# Mutating a minibinder against an AlpA family phage regulatory protein

The target is an AlpA family phage regulatory protein from Alphaproteobacteria.

Target sequence: MTRARVLPICPPSALRRAQAAAYCGASAPYFDRMVGEGLLPAPRRLGDGVKVWLRAELDEALAALPADGDGAGGPNPCDRLLG

Starting minibinder: SIRETRRQLRDLEKNLNRLRRLRKRIRRRRRALREQGESPELEEAIREDTRAVIRLTAALREQSNAIWNEVKNDPELAAIYEEAVEPMARKMAQ

Here is the predicted structure of the unmutated complex.
């Protein structure tokens, strides 16, 4: 029986694209769009073309997203400009 | 008061213009990166701008909610707020 040697119980501090998308609860294409629109952070270079997302930066961006109800039917007319 | 609300809306518009300019800069730099292929300088610039957009967006949400919560139950002030938002929305769409 082969076990992965993953010592930390929590998610890694740096996530590749697929892991970062899943961590945010998004499909990879949707994650890419959000990054392109500036709603999620751009990746950092780990080295030799390897790109990663820092979990802390993803957490900060997720916390900045609007709560449900802040859009249509939610009352603030300005919200559509921010999302 | 009407004067305070209009002052708050002018401040909001200035910050929204900053957000609009940052978003445009990100799009421009992403286009340049696609054309160049590899550029650590552009990648770093895009990352810095994206963090700024995320933080500014959160600050603007707080700022706009504070104003809206003060005015939403006063029909005259709410109308002023909504009137000011319309041209901001047109600019952001450009």
């Amino acid at each position: 029986m082969t076990r992965a040697r993953v010592l930390p119980i929590c998610p890694p501090s740096a996530l590749r694209r697929a892991q970062a998308a899943a961590y945010c609860g998004a499909s990879a294409p949707y994650f890419d769009r959000m990054v392109g629109e500036g709603l999620l952070p751009a990746p950092r270079r780990l080295g030799d073309g390897v790109k990663v997302w820092l979990r802390a930066e993803l957490d900060e961006a997720l916390a900045a997203l609007p709560a449900d109800g802040d859009g249509a039917g939610g009352p603030n007319p300005c919200d559509r400009l921010l999302g | 008061s009407i004067r305070e609300t209009r002052r708050q809306l002018r401040d909001l518009e200035k910050n929204l213009n900053r957000l609009r300019r940052l978003r445009k800069r990100i799009r421009r730099r992403r286009r340049a990166l696609r054309e160049q292929g590899e550029s650590p300088e552009l990648e770093e610039a895009i990352r810095e701008d994206t963090r700024a957009v995320i933080r500014l967006t959160a600050a603007l949400r707080e700022q706009s909610n504070a104003i809206w919560n003060e005015v939403k139950n006063d029909p005259e002030l709410a109308a002023i707020y909504e009137e000011a938002v319309e041209p901001m929305a047109r600019k952001m769409a450009q």

Every structure here, and the effect of every mutation, is inferred from computational prediction rather than measured.

## Trial 1: Arg47 to Gln and Arg61 to His

This pair ranks lower, so the starting design remains the parent sequence, our best so far. In the parent, binder Arg47 rests against target Arg44, while Arg61 hydrogen bonds to the backbone of target Ala64 and touches Pro66. The variant has no reliable placement on the target, and either mutation could be responsible.

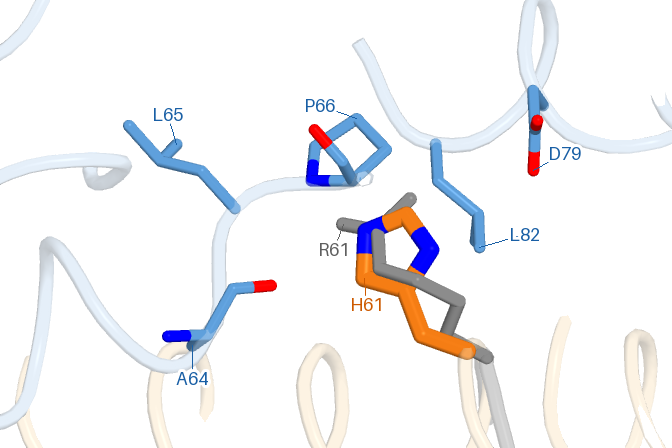
Arg61 to His near target Ala64 and Pro66, with the old side chain gray, the new one orange and target residues blue. The close-ups each come from a single predicted structure, whose polar contacts are dashed; only those that persist from model to model count as bonds in the text.

## Trial 2: Lys72 to Met

The ranking is essentially unchanged, and the parent stays. Binder Lys72 has no consistent partner, whereas Met touches target Gly73. Elsewhere, binder Glu38 gains a salt bridge to target Arg45, but contacts with target Leu39 and Pro41 slip away, perhaps cancelling any gain.

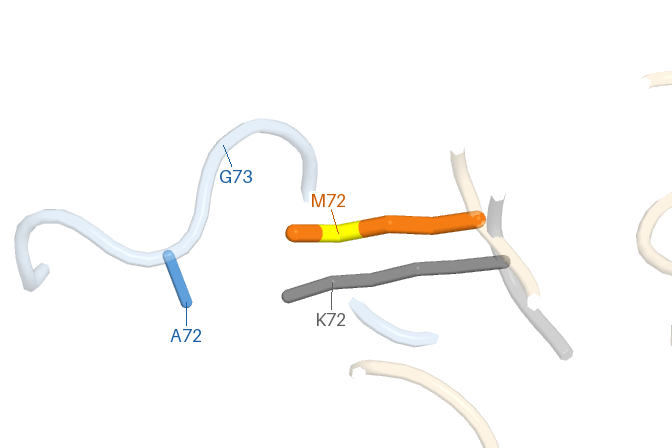
Lys72 to Met beside target Ala72 and Gly73.

## Trial 3: Arg47 to Trp and Tyr81 to Phe

Together these are predicted to impair binding. Trp puts a rigid ring where flexible Arg47 meets target Arg44, and Phe lacks the hydroxyl that binder Tyr81 can use to hydrogen bond with target Asn76. With the variant's position uncertain, neither can be singled out.

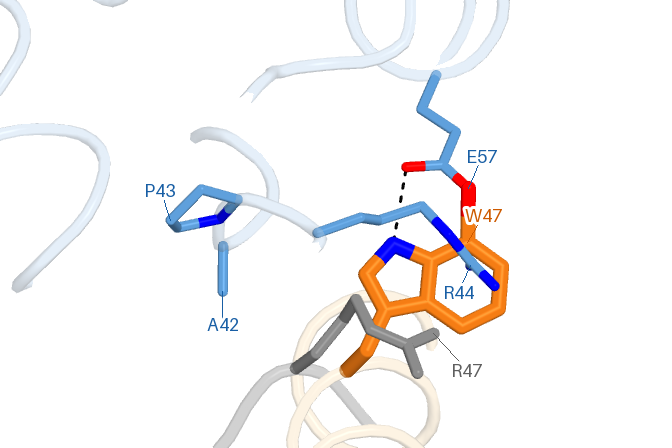
Arg47 to Trp near target Arg44 and Glu57.

## Trial 4: Arg47 to Lys and Arg61 to Lys

The double lysine variant ranks lower and has no dependable docking position. Both binder sites stay positive, so charge alone seems insufficient. At least one may need arginine's longer reach or its flat, hydrogen-bonding tip.

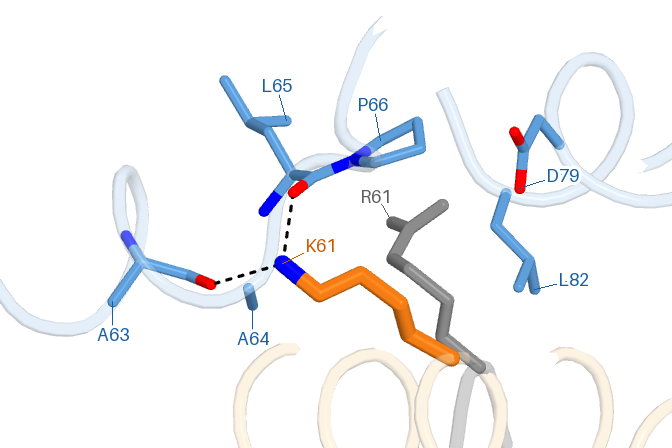
Arg61 to Lys near target Ala64, Pro66 and Asp79.

## Trial 5: Arg55 to Phe and Asn65 to Gly

These mutations are predicted to impair binding. Phe cannot keep binder Arg55's salt bridge to target Glu60, and Gly has no side chain to replace Asn65's hydrogen bond to target Asn76. Glycine may also loosen the helix. No clear complex emerges to separate these effects.

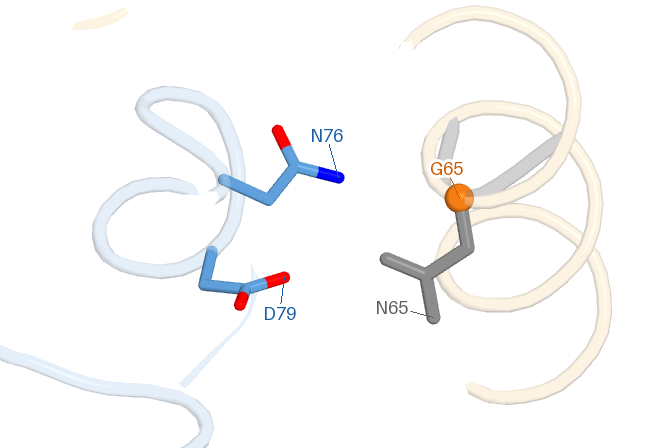
Asn65 to Gly near target Asn76 and Asp79, overlaid on the parent's pose.

## Trial 6: Arg61 to Met

On its own, this mutation ranks far lower. Met is long and flexible, but cannot donate binder Arg61's hydrogen bond to the backbone of target Ala64. The binder's placement becomes uncertain, suggesting that arginine's polar tip helps anchor it.

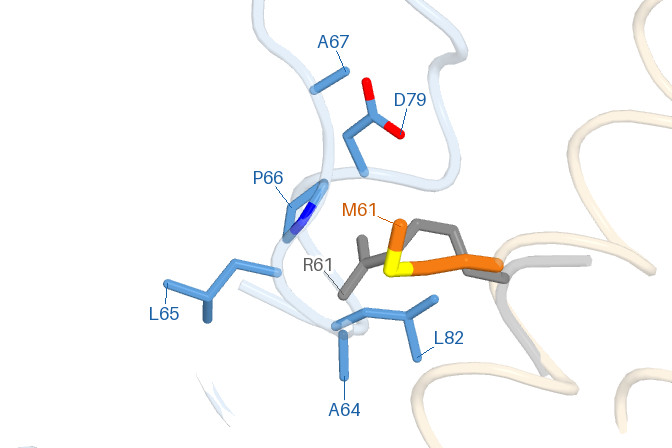
Arg61 to Met near target Ala64, Pro66 and Asp79.

## Trial 7: Arg47 to Phe

Phe is predicted to impair binding. Removing a positive charge beside target Arg44 might look helpful, yet the variant finds no convincing fit. Every replacement of binder Arg47 so far has ranked lower, so its contribution may outweigh the repulsion, though only this trial isolates the position.

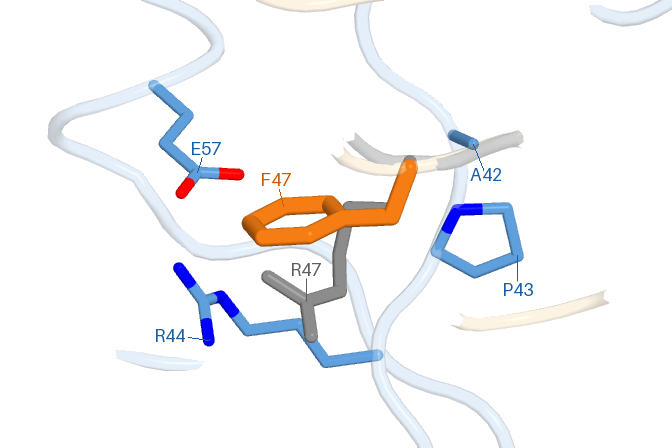
Arg47 to Phe near target Arg44 and Glu57, overlaid on the parent's pose.

## Trial 8: Val53 to Asn and Arg61 to Leu

This combination ranks far lower, with no trustworthy arrangement of the two proteins. Binder Val53 only grazes target Gly38, while Leu, like Met, removes Arg61's hydrogen bond to target Ala64. That loss could be enough, leaving the effect of Asn unknown.

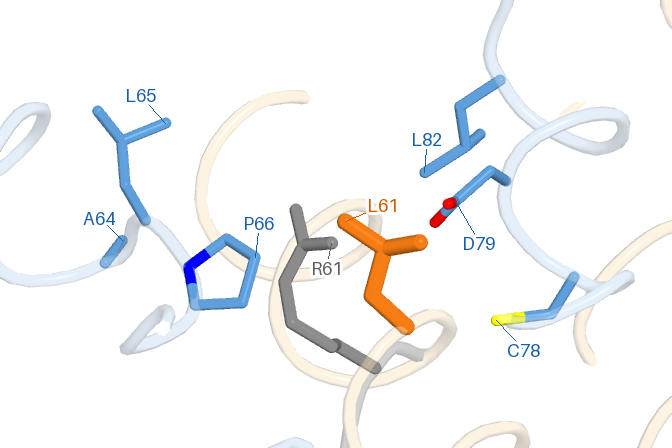
Arg61 to Leu near target Ala64, Pro66 and Leu82.

## Trial 9: Thr50 to Pro and Tyr81 to Phe

Predicted binding is impaired. Binder Thr50 lies against target Gly38 and Pro41 from within the second helix, which proline would tend to distort. Phe again forfeits Tyr81's hydrogen bond to target Asn76. The variant is too uncertainly placed to tell which matters more.

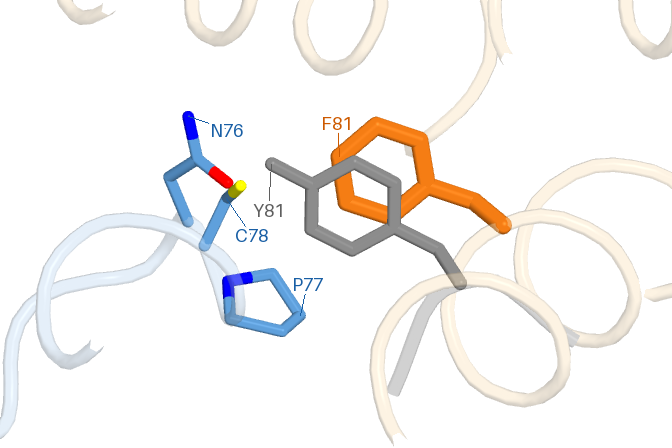
Tyr81 to Phe beside target Asn76, Pro77 and Cys78.

## Trial 10: Ala58 to Glu

Glu is predicted to impair binding severely. Binder Ala58 sits against target Ala64, one small side chain facing another. The variant has no settled position, plausibly because a longer, charged side chain crowds this spot and approaches the target's acidic Glu60.

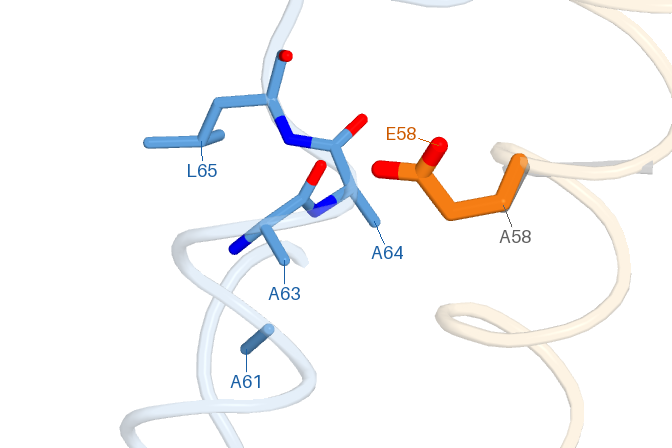
Ala58 to Glu near target Ala61, Ala63 and Ala64, overlaid on the parent's pose.

## Trial 11: Arg51 to Tyr and Ala58 to Met

The pair ranks lower and yields no reliable complex. Tyr removes binder Arg51's positive charge near target Arg44, while Met adds bulk against target Ala64. Crowding at position 58 would fit both Met and Glu, but Tyr may contribute too.

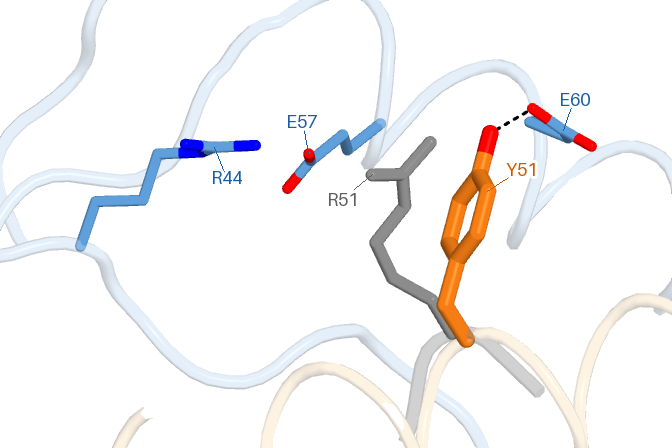
Arg51 to Tyr near target Arg44, Glu57 and Glu60.

## Trial 12: Val53 to Lys

Lys is predicted to improve binding, and this variant becomes the parent sequence. Where binder Val53 merely brushes target Gly38, Lys hydrogen bonds to its backbone, a natural job for a long side chain ending in an amine. Binder Arg51 also meets target Glu57. These gains apparently outweigh lost contacts with target Val35, Gly36 and Pro41.

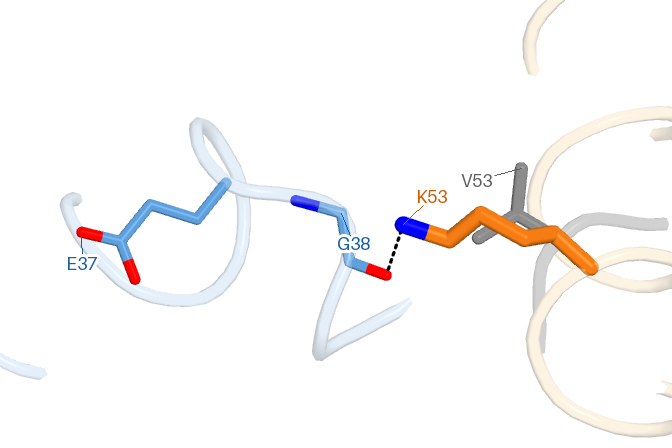
Val53 to Lys beside target Glu37 and Gly38.

## Trial 13: Arg23 to Asn and Glu43 to Lys

Against the new parent, this pair ranks lower. Binder Arg23 hydrogen bonds to the backbone of target Leu81 and Leu82, but the shorter Asn makes no lasting contact. Lys turns Glu43's salt bridge with target Arg45 into a meeting of like charges. Binder Lys53 also shifts from target Gly38 to Glu37. Either mutation could explain the drop.

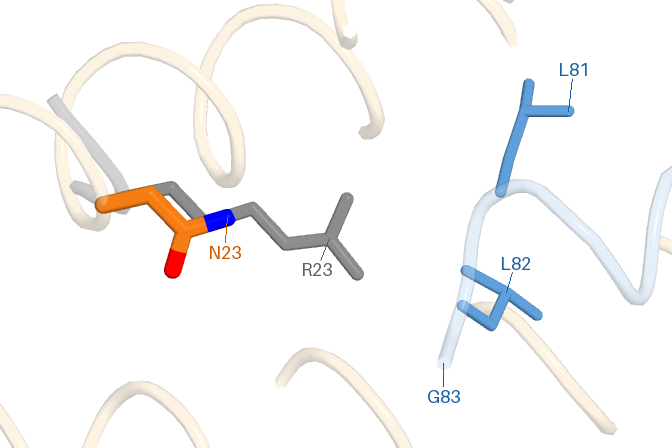
Arg23 to Asn near target Leu81, Leu82 and Gly83.

## Trial 14: Lys53 to Trp

Trp ranks far lower. It replaces the binder amine that bonds to target Gly38, and the variant cannot be placed with confidence. The starting design docks with Val here and no such bond, so the bulk of Trp is probably part of the problem.

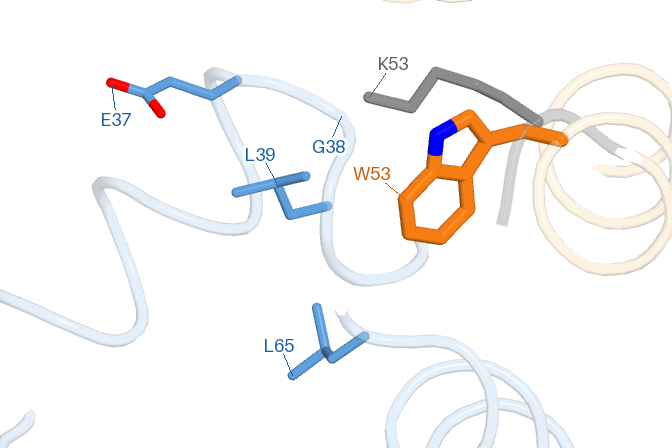
Lys53 to Trp near target Glu37, Gly38 and Leu39.

## Trial 15: Ile54 to Phe and Met92 to Phe

These mutations are predicted to improve binding greatly, and both join Lys53 in the parent sequence. Binder Ile54 touches target Leu40 and Ala61. Phe keeps those and adds Leu39, Pro41, Glu60 and Ala64, its broad ring covering a mostly nonpolar patch. Binder Phe92 rests on target Leu81, as Met did, and binder Arg47 gains a hydrogen bond to the backbone of target Ala42. The contacts point toward Phe54, but neither mutation is tested alone.

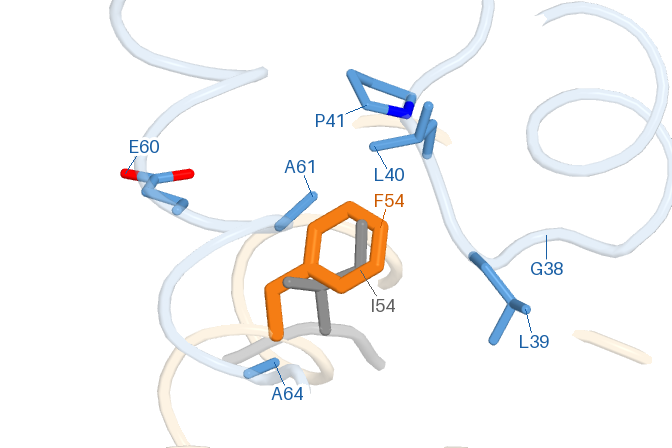
Ile54 to Phe among target Leu39, Leu40, Pro41, Glu60, Ala61 and Ala64.

## Trial 16: Asn17 to Asp

Predicted binding hardly changes, and the parent is kept. Neither Asn nor Asp at this binder position makes a persistent contact with the target, which probably explains why the added charge is tolerated.

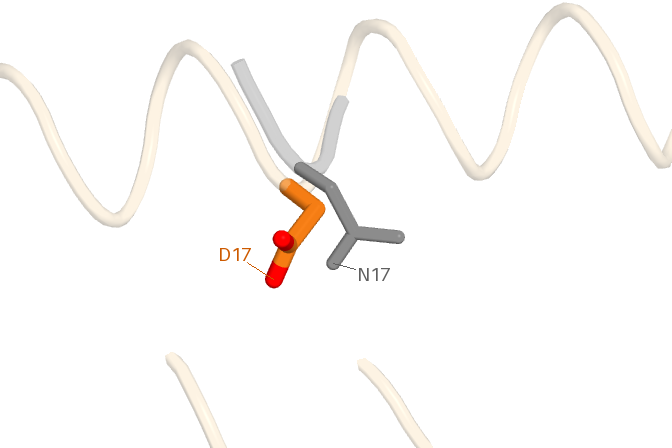
Asn17 to Asp, with no target residue close enough to draw.

## Trial 17: Asn65 to Leu

This variant ranks lower. Binder Asn65 hydrogen bonds to target Asn76, which nonpolar Leu only skims. Farther away, binder Arg23 loses its bonds to target Leu81 and Leu82, despite some added packing on those leucines. Along with the earlier Gly variant, this suggests position 65 needs a polar side chain.

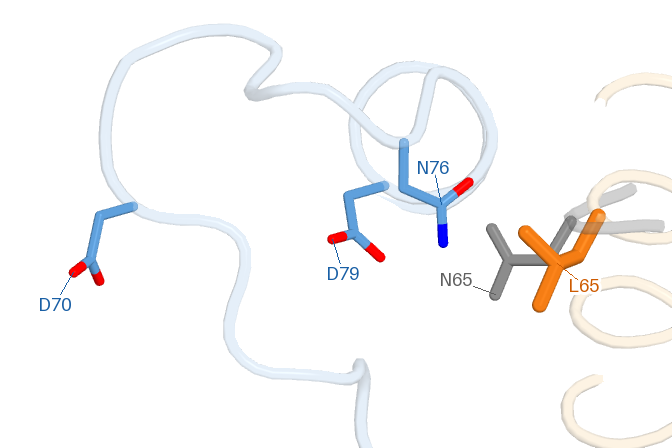
Asn65 to Leu near target Asp70, Asn76 and Asp79.

## Trial 18: Ser64 to Tyr and Tyr81 to Ile

The two are predicted to impair binding. In the parent, binder Ser64 and Tyr81 both hydrogen bond to target Asn76. The new Tyr64 bonds to target Asp79 instead and reaches Leu82, while Ile81 only lightly meets target Pro77 and Cys78. Binder Arg23's backbone bonds also disappear. The new contacts apparently cannot repay these losses.

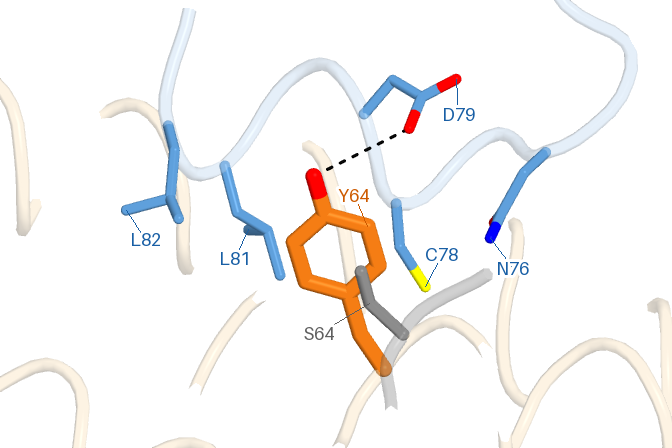
Ser64 to Tyr near target Asn76, Cys78, Asp79 and Leu82.

## Trial 19: Arg55 to Phe and Arg61 to Ile

This pair ranks far lower and has no credible docked position. Binder Arg55 pairs with target Glu60. In the current parent, Arg61 forms a salt bridge with target Asp79 and hydrogen bonds to the backbone of Ala64 and Gly83. Phe and Ile can supply none of these bonds, though their separate effects are unknown.

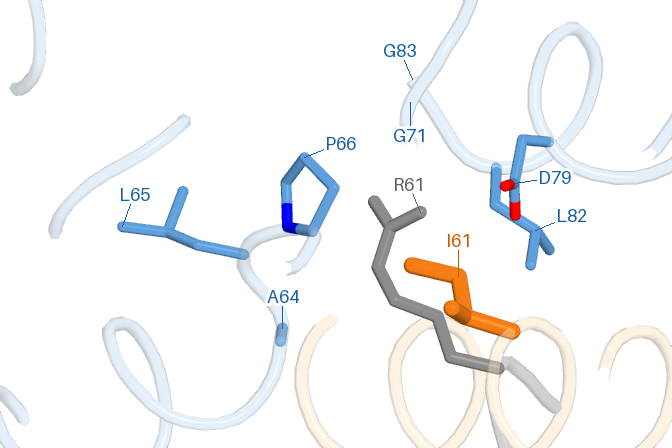
Arg61 to Ile near target Ala64, Asp79 and Gly83, overlaid on the parent's pose.

## What this target wants from a binder

The best design comes from trial 15 and carries Val53 to Lys, Ile54 to Phe and Met92 to Phe. It ranks far higher than the start, with a confidently predicted interface.

Final sequence: SIRETRRQLRDLEKNLNRLRRLRKRIRRRRRALREQGESPELEEAIREDTRAKFRLTAALREQSNAIWNEVKNDPELAAIYEEAVEPMARKFAQ

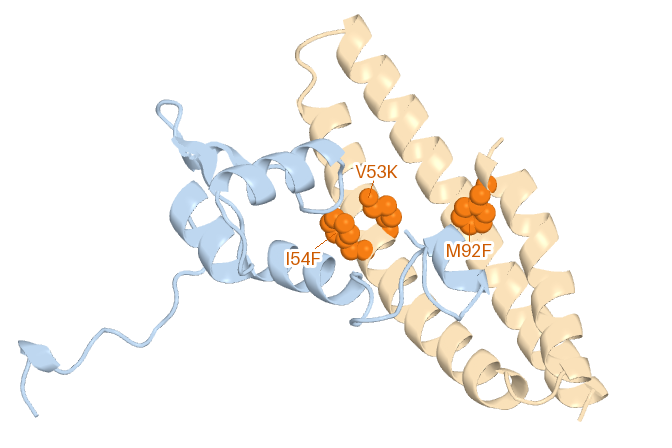
The final complex, with the target pale blue, the binder pale orange and side chains that differ from the start as orange spheres.

The predictions favor a nonpolar center surrounded by well-placed polar groups. On the binder's second helix, that means Phe54 against target Leu39 to Pro41, Ala61 and Ala64, a small residue at 58, and Lys53 reaching the backbone of target Gly38. Arg61 ties target Ala64 to Asp79 and Gly83, and Arg47 reaches the backbone of target Ala42 and Pro43 while pairing with Glu57. Every variant replacing either arginine ranks lower.

Toward the target's C-terminus, the predictions favor hydrogen-bonding side chains at binder positions 64, 65 and 81 around target Asn76, with nonpolar Leu16 and Phe92 on target Leu81. Binder Arg23, Glu43 and Arg55 also look worth keeping. Apart from Asn65, these residues are changed only in pairs or not at all, so their roles are less certain.

The predictions disfavor nonpolar replacements at binder positions 47, 61 and 65, a bulky ring at 53, larger side chains at 58 and, more tentatively, proline or glycine within the second helix.